# Fitting a minibinder to an RNA methyltransferase

The binder covers a surface of helices and loops, with a hydrophobic centre and a charged rim, on ribosomal RNA large subunit methyltransferase H from the Patescibacteria group.

Target sequence: MKIKIITIGKPKLSFVKSGFEEYIKRLRGYHRVEVVHLPDNVVEEKIVKLCDNDFVVMLDERGKEFSSKELAFFLNKKSVQGVGKIIFLIGGPDGHGDVVKSRADMLLSMSKLTFPHDIALLLISEALYRASTIIHNHPYHRD

Starting binder, 64 residues: QSFLDFESSDGSAAAVLREAMEEMQRVFRRAMEVLREAGFSEAELEEALREFLRLLREYFRQNQ

Modelled complex:
Amino acid sequence: MKIKIITIGKPKLSFVKSGFEEYIKRLRGYHRVEVVHLPDNVVEEKIVKLCDNDFVVMLDERGKEFSSKELAFFLNKKSVQGVGKIIFLIGGPDGHGDVVKSRADMLLSMSKLTFPHDIALLLISEALYRASTIIHNHPYHRD
Amino acid sequence: QSFLDFESSDGSAAAVLREAMEEMQRVFRRAMEVLREAGFSEAELEEALREFLRLLREYFRQNQ
Repeated sequence: MKIKIITIGKPKLSFVKSGFEEYIKRLRGYHRVEVVHLPDNVVEEKIVKLCDNDFVVMLDERGKEFSSKELAFFLNKKSVQGVGKIIFLIGGPDGHGDVVKSRADMLLSMSKLTFPHDIALLLISEALYRASTIIHNHPYHRD
Repeated sequence: QSFLDFESSDGSAAAVLREAMEEMQRVFRRAMEVLREAGFSEAELEEALREFLRLLREYFRQNQ
């Protein structure tokens, strides 16, 4: 199963950039991973076009919070169902408008607070890696 | 606002702000753990802390 990460803008915080790159490197041990950084001024139509007909998970504070095991179950379930690619969409500092929100197949929350987009990038990259280690029984995850 | 979901508080403005600070601290603590597991040195973690404090200050300035 292929993972595509679409972000609005690039990480501004140096520790986010470095941490994100490390976890993407590790995640590529389990999946084909594509990362797309869109400009801050991208129009929603372009975002929707990049989603094509793929399954889209949008990071949004109104979404469901997943445990590491729940995210692992979700990824494995989509793979077993024959889903070839999942898109993880991380919005800019101001979030997404209604057009992009309507395109998303699922909303995922990293926190109930709206917090800086940069921290969300770090946390989701680690969460996907951790979920993949659970699927493959790697000892990185500890309960 | 999302931090009003911490309903066990007394509901005052001070309690709401305290719960938001606690959630931000939890998020940052998790980020620091994630960075340490990525192999960040103590010096790199100290710099990350300084960057986070600047970020936290800006967050609360925008939400005042």

The binder's helices 2 and 3 meet target residues including F15, Y23, L113, F115 and L122. Each trial alters the template, meaning the best design so far, and every substitution is in the binder. All structures and effects on binding are computed, not measured.

## Trial 1

What does F3S do in helix 1?

Prediction: Computed binding is essentially unchanged. Neither phenylalanine nor serine holds a steady contact with the target, so the ring seems dispensable to the interface. The template stays.

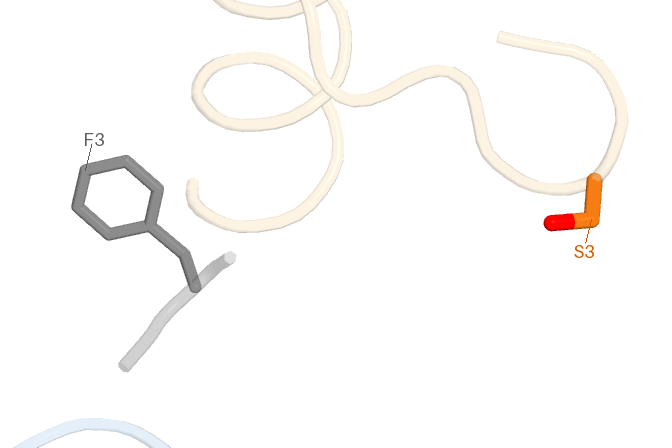
F3S, with the old binder overlaid on the new pose, the old side chain gray and the new orange; target residues, blue elsewhere, are too distant to draw. These views use one predicted model apiece and draw its polar contacts as dashes; some don't hold up in repeat predictions, and the text doesn't count them.

## Trial 2

How does E51Y fare in helix 3?

Prediction: It is expected to be neutral. Tyrosine keeps glutamate's contacts with target L13 and F15 but gives up its hydrogen bonds to S14. Those bonds may matter little, or the ring may compensate. The template keeps E51.

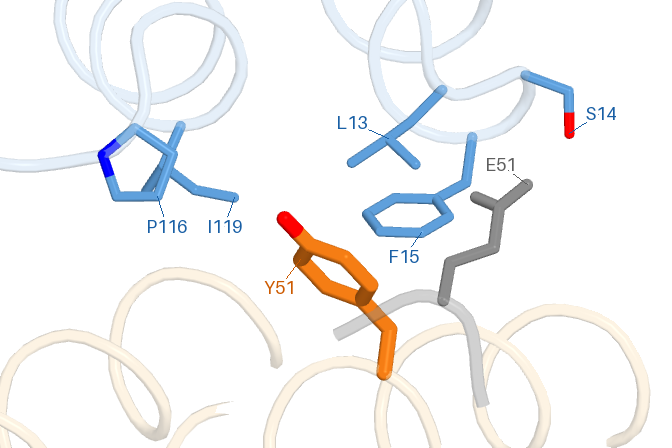
E51Y beside target L13, S14, F15, P116 and I119.

## Trial 3

What follows from A20M in helix 2?

Prediction: Computed binding goes up. Methionine, like alanine, only grazes target L113, while elsewhere binder E51 settles against target S14. These contacts do not clearly explain the gain. A20M enters the template.

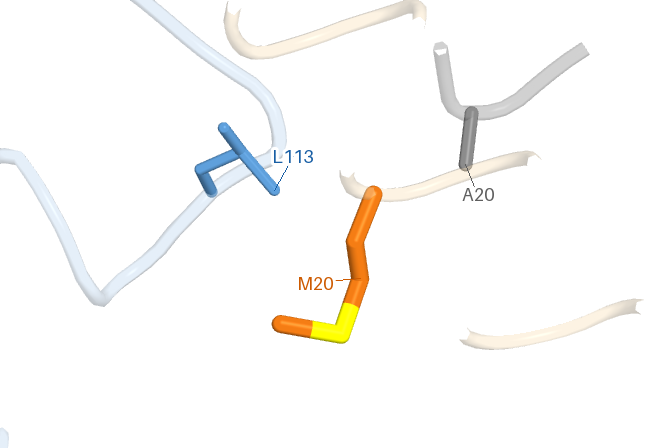
A20M next to target L113.

## Trial 4

What is the effect of F28W+L35M+G39Q?

Prediction: The combination is predicted to be deleterious. In helix 2, tryptophan keeps position 28 against target F15, while methionine at 35 retains target F15 but loses L122. Loop position 39 has no lasting contact either way. Binder M24 and A38 also part from target F115 and E22, respectively. Looser packing may be responsible, but no substitution can be singled out, and none is kept.

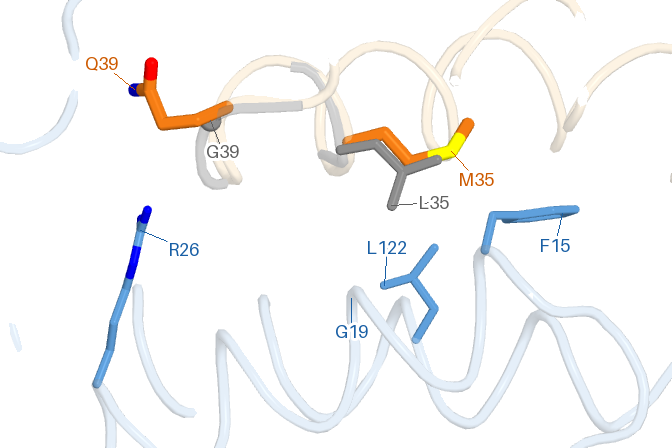
L35M and G39Q with target F15, G19, R26 and L122.

## Trial 5

How does the design respond to D10P in helix 2?

Prediction: Modelled binding holds level. Proline removes a charge and constrains the backbone, but neither residue engages the target steadily. The template keeps D10.

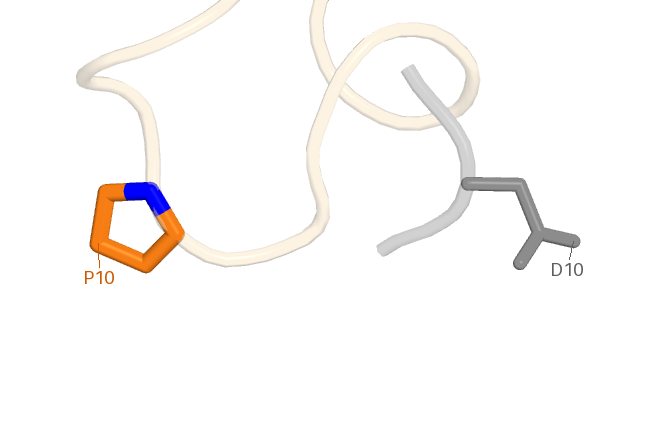
D10P, with the old binder overlaid on the new pose and no target residue in range.

## Trial 6

What happens with A31T in helix 2?

Prediction: It is predicted to boost binding greatly. Alanine only brushes target I119, L122 and L123. Threonine adds a hydroxyl and a methyl group, lies against target Y23 and hydrogen-bonds to it through both side chain and backbone.

The pose shifts, bringing binder M24 onto target I119 and binder V27 onto target L122 and L123. Binder E23 leaves target K112 and L113, and binder R30 loses its salt bridge to target E126. The polar anchor and new hydrophobic contacts plausibly outweigh these losses. A31T joins the template.

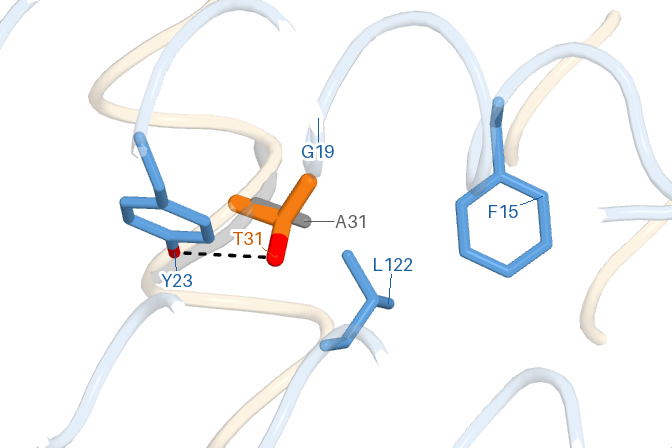
A31T with target F15, G19, Y23 and L122, the old binder overlaid on the new pose.

## Trial 7

What does M20A+A48S+L55V do?

Prediction: The set is predicted to be beneficial. Each position keeps its target partners: L113 and F115 for the restored alanine, and, in helix 3, F15 for serine and L13 and I119 for valine. Binder T31 gains target L122. Smaller side chains at 20 and 55 may let the helices seat better, but the individual effects are unresolved, so this does not contradict trial 3. All three are carried forward.

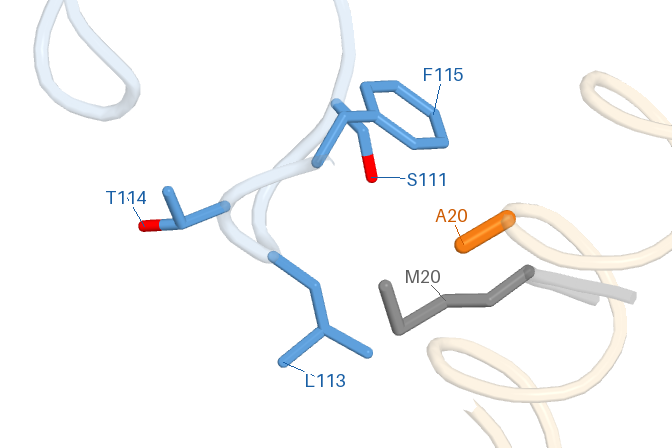
M20A beside target S111, L113, T114 and F115.

## Trial 8

How does M24L+R30P+L35M fare in helix 2?

Prediction: Computed binding goes down sharply. Leucine at 24 preserves contact with target F115 and I119, and methionine at 35 adds target F15 and G19 to S18. Proline keeps target Y140 and removes a like charge near R130, but forfeits arginine's salt bridge to D143. Binder V16 and L17 also lose their hold on the target's K112–L113 segment. A mid-helix proline may distort helix 2, though it is not tested alone. The template stays.

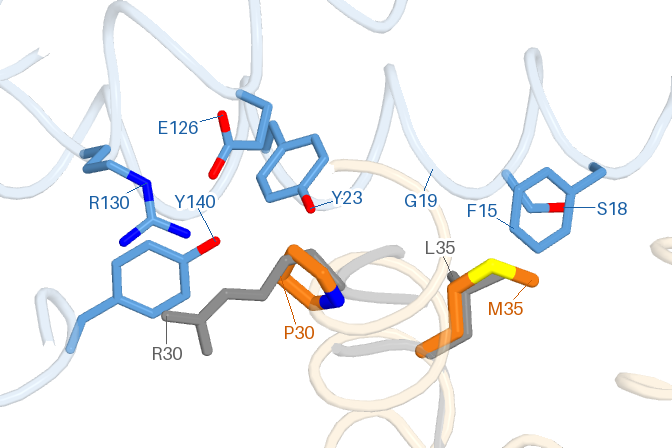
R30P and L35M with target F15, S18, G19, Y23, E126, R130 and Y140.

## Trial 9

What comes of F3L+D10P+Y59F?

Prediction: Together they are predicted to be neutral. Positions 3 and 10 remain off the interface. In helix 3, phenylalanine lacks the hydroxyl that bonds to the backbone of target T114, but keeps F115 and P116 and adds L113, possibly an even trade. None is adopted.

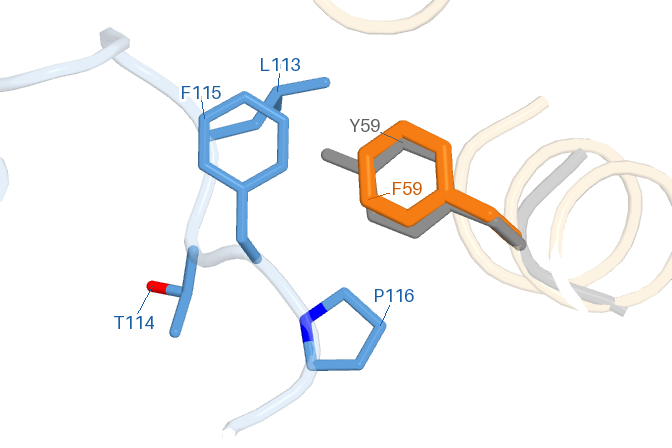
Y59F among target L113, T114, F115 and P116.

## Trial 10

What does A38Q do at the end of helix 2?

Prediction: Computed binding stays about the same. Glutamine rests against target E22 as alanine does, apparently gaining little from its length. Elsewhere, binder M32 reaches target F15, and binder E51 loses a hydrogen bond to the backbone of target S14. The template keeps A38.

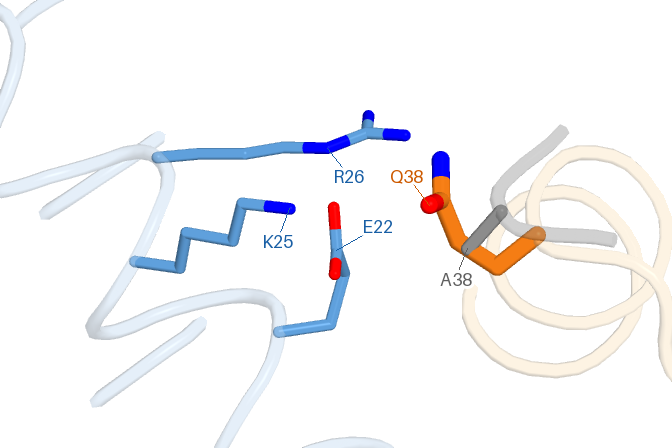
A38Q near target E22, K25 and R26.

## Trial 11

What is the effect of E23K+V27T+A38Q in helix 2?

Prediction: No appreciable change in binding is expected. Lysine keeps target L123 and trades F115 for M110, hydrogen-bonding to its backbone. Threonine, similar in shape to valine, retains target L122, L123 and E126. Glutamine now hydrogen-bonds to target E22, and binder R30 regains its salt bridge to target E126. The new polar bonds may only repay the cost of displacing water. The template stays.

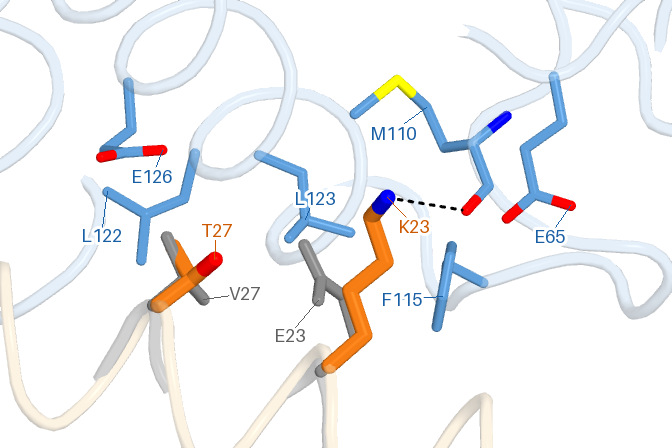
V27T and E23K with target E65, M110, F115, L122, L123 and E126.

## Trial 12

How does Y59F fare alone?

Prediction: It is predicted to be neutral. As in trial 9, the ring stays on target F115 and P116 and exchanges the T114 hydrogen bond for contact with L113, which binder N63 also reaches. The hydroxyl appears optional, though the template retains it.

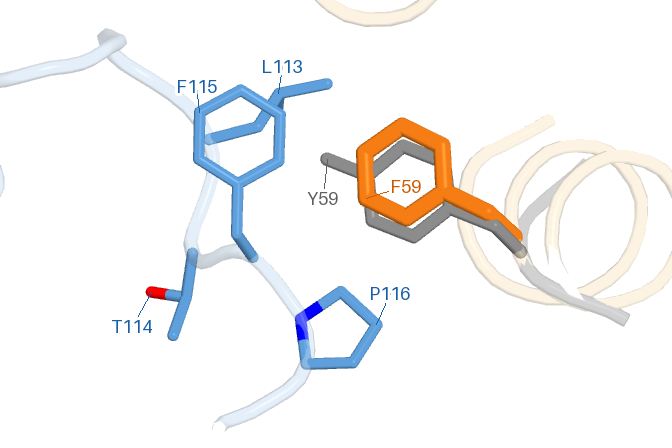
Y59F beside target L113, T114, F115 and P116.

## Trial 13

What follows from L4T in helix 1?

Prediction: Modelled binding is about level. Neither leucine nor the more polar threonine makes a persistent target contact, which probably explains the indifference. The template keeps L4.

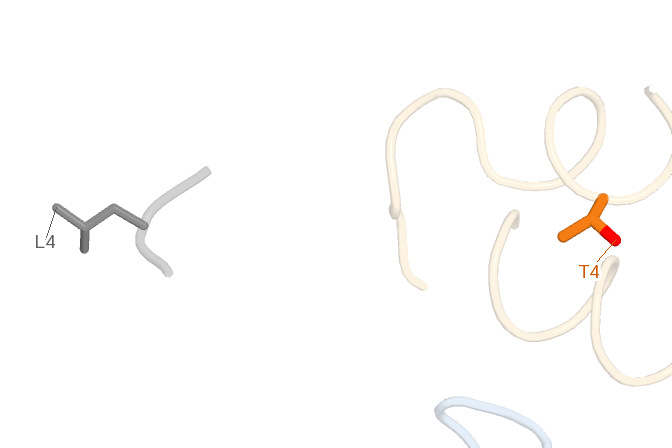
L4T, with the old binder overlaid on the new pose and no target residue near enough to draw.

## Trial 14

What happens with L17Y+L35V+N63D?

Prediction: The set is predicted to diminish binding severely. Tyrosine at 17 loses leucine's contact with target L113, and aspartate at 63, in helix 3, loses asparagine's faint touch on the same residue. Valine at 35 keeps target S18, while binder V16 leaves target K112. Release of this target loop is a plausible cause, but no substitution is isolated. All are dropped.

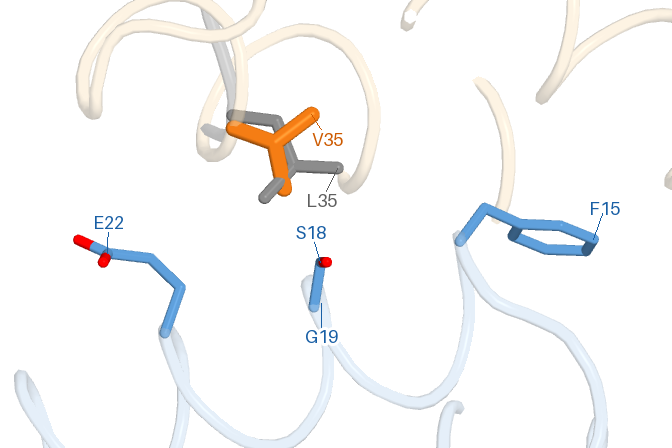
L35V with target F15, S18, G19 and E22.

## Trial 15

How does the design respond to L35F?

Prediction: Computed binding hardly moves. The larger ring keeps target S18 and adds F15 and G19, while binder T31 loses target L122. These changes may offset each other. The template keeps L35.

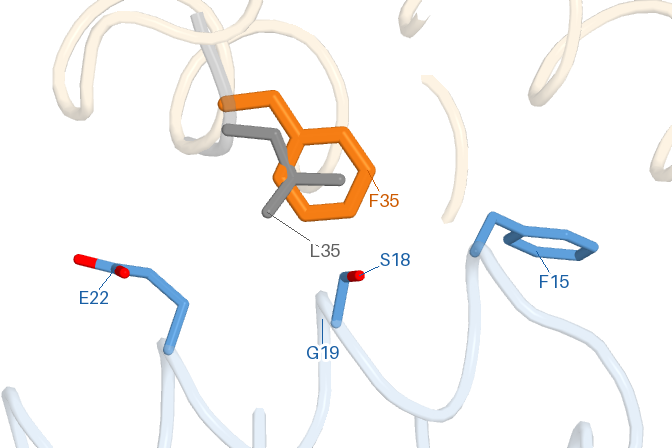
L35F with target F15, S18, G19 and E22.

## Trial 16

What does E37R do in helix 2?

Prediction: It is predicted to be strongly deleterious. Glutamate forms a salt bridge with target R26. Arginine keeps only a backbone hydrogen bond there, bonds to the backbone of target Y140, and pairs with D143 close to the positive R130. The pose shifts: binder E23 moves onto target S111 and L113, near the like-charged E65, and binder V16 and L17 leave the K112–L113 segment. The charge reversal seems to draw the helix into a poorer position despite the new bonds. The template keeps E37.

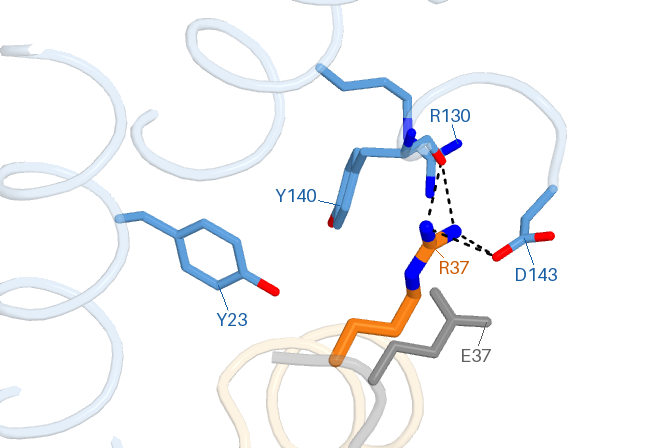
E37R with target Y23, R130, Y140 and D143, the old binder overlaid on the new pose.

## Trial 17

What comes of F6Y in helix 1?

Prediction: The expected effect is neutral. Neither ring has a stable target contact, so the added hydroxyl finds no partner there. The template stays.

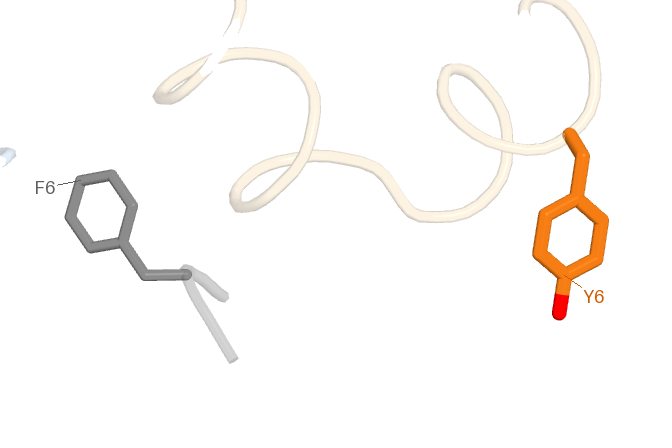
F6Y, with the old binder overlaid on the new pose and no target residue in range.

## What this target wants

The best design comes from trial 7. It differs from the start by A31T+A48S+L55V, has far better predicted binding, and its interface is modelled with confidence.

Final binder: QSFLDFESSDGSAAAVLREAMEEMQRVFRRTMEVLREAGFSEAELEESLREFLRVLREYFRQNQ

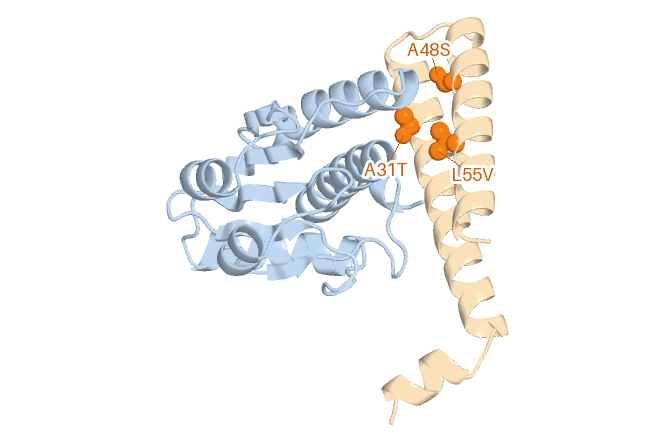
The final complex, target pale blue and binder pale orange, with side chains that differ from the start as orange spheres.

The predictions favor threonine at binder position 31, hydrogen-bonded to target Y23, with nonpolar side chains along the same face of helix 2. Binder V16, L17, A20 and M24 cover the target's K112–F115 loop, and binder V27 meets target L122 and L123. Binder F28, S48, E51 and F52 surround target F15, while binder V55 contacts target L13 and I119. An aromatic ring at 59, with or without a hydroxyl, suits target F115 and P116. At the rim, the predictions favor glutamate at 37 opposite target R26, and the best design pairs binder R30 with target D143.

The substitutions tried in helix 1, and extra bulk at 35 or 38 alone, bring no predicted gain. The predictions argue against arginine at 37 and, less certainly because they come in combinations, proline at 30 and tyrosine at 17. All three large computed losses pull helix 2 away from target K112 and L113, so that contact appears worth preserving.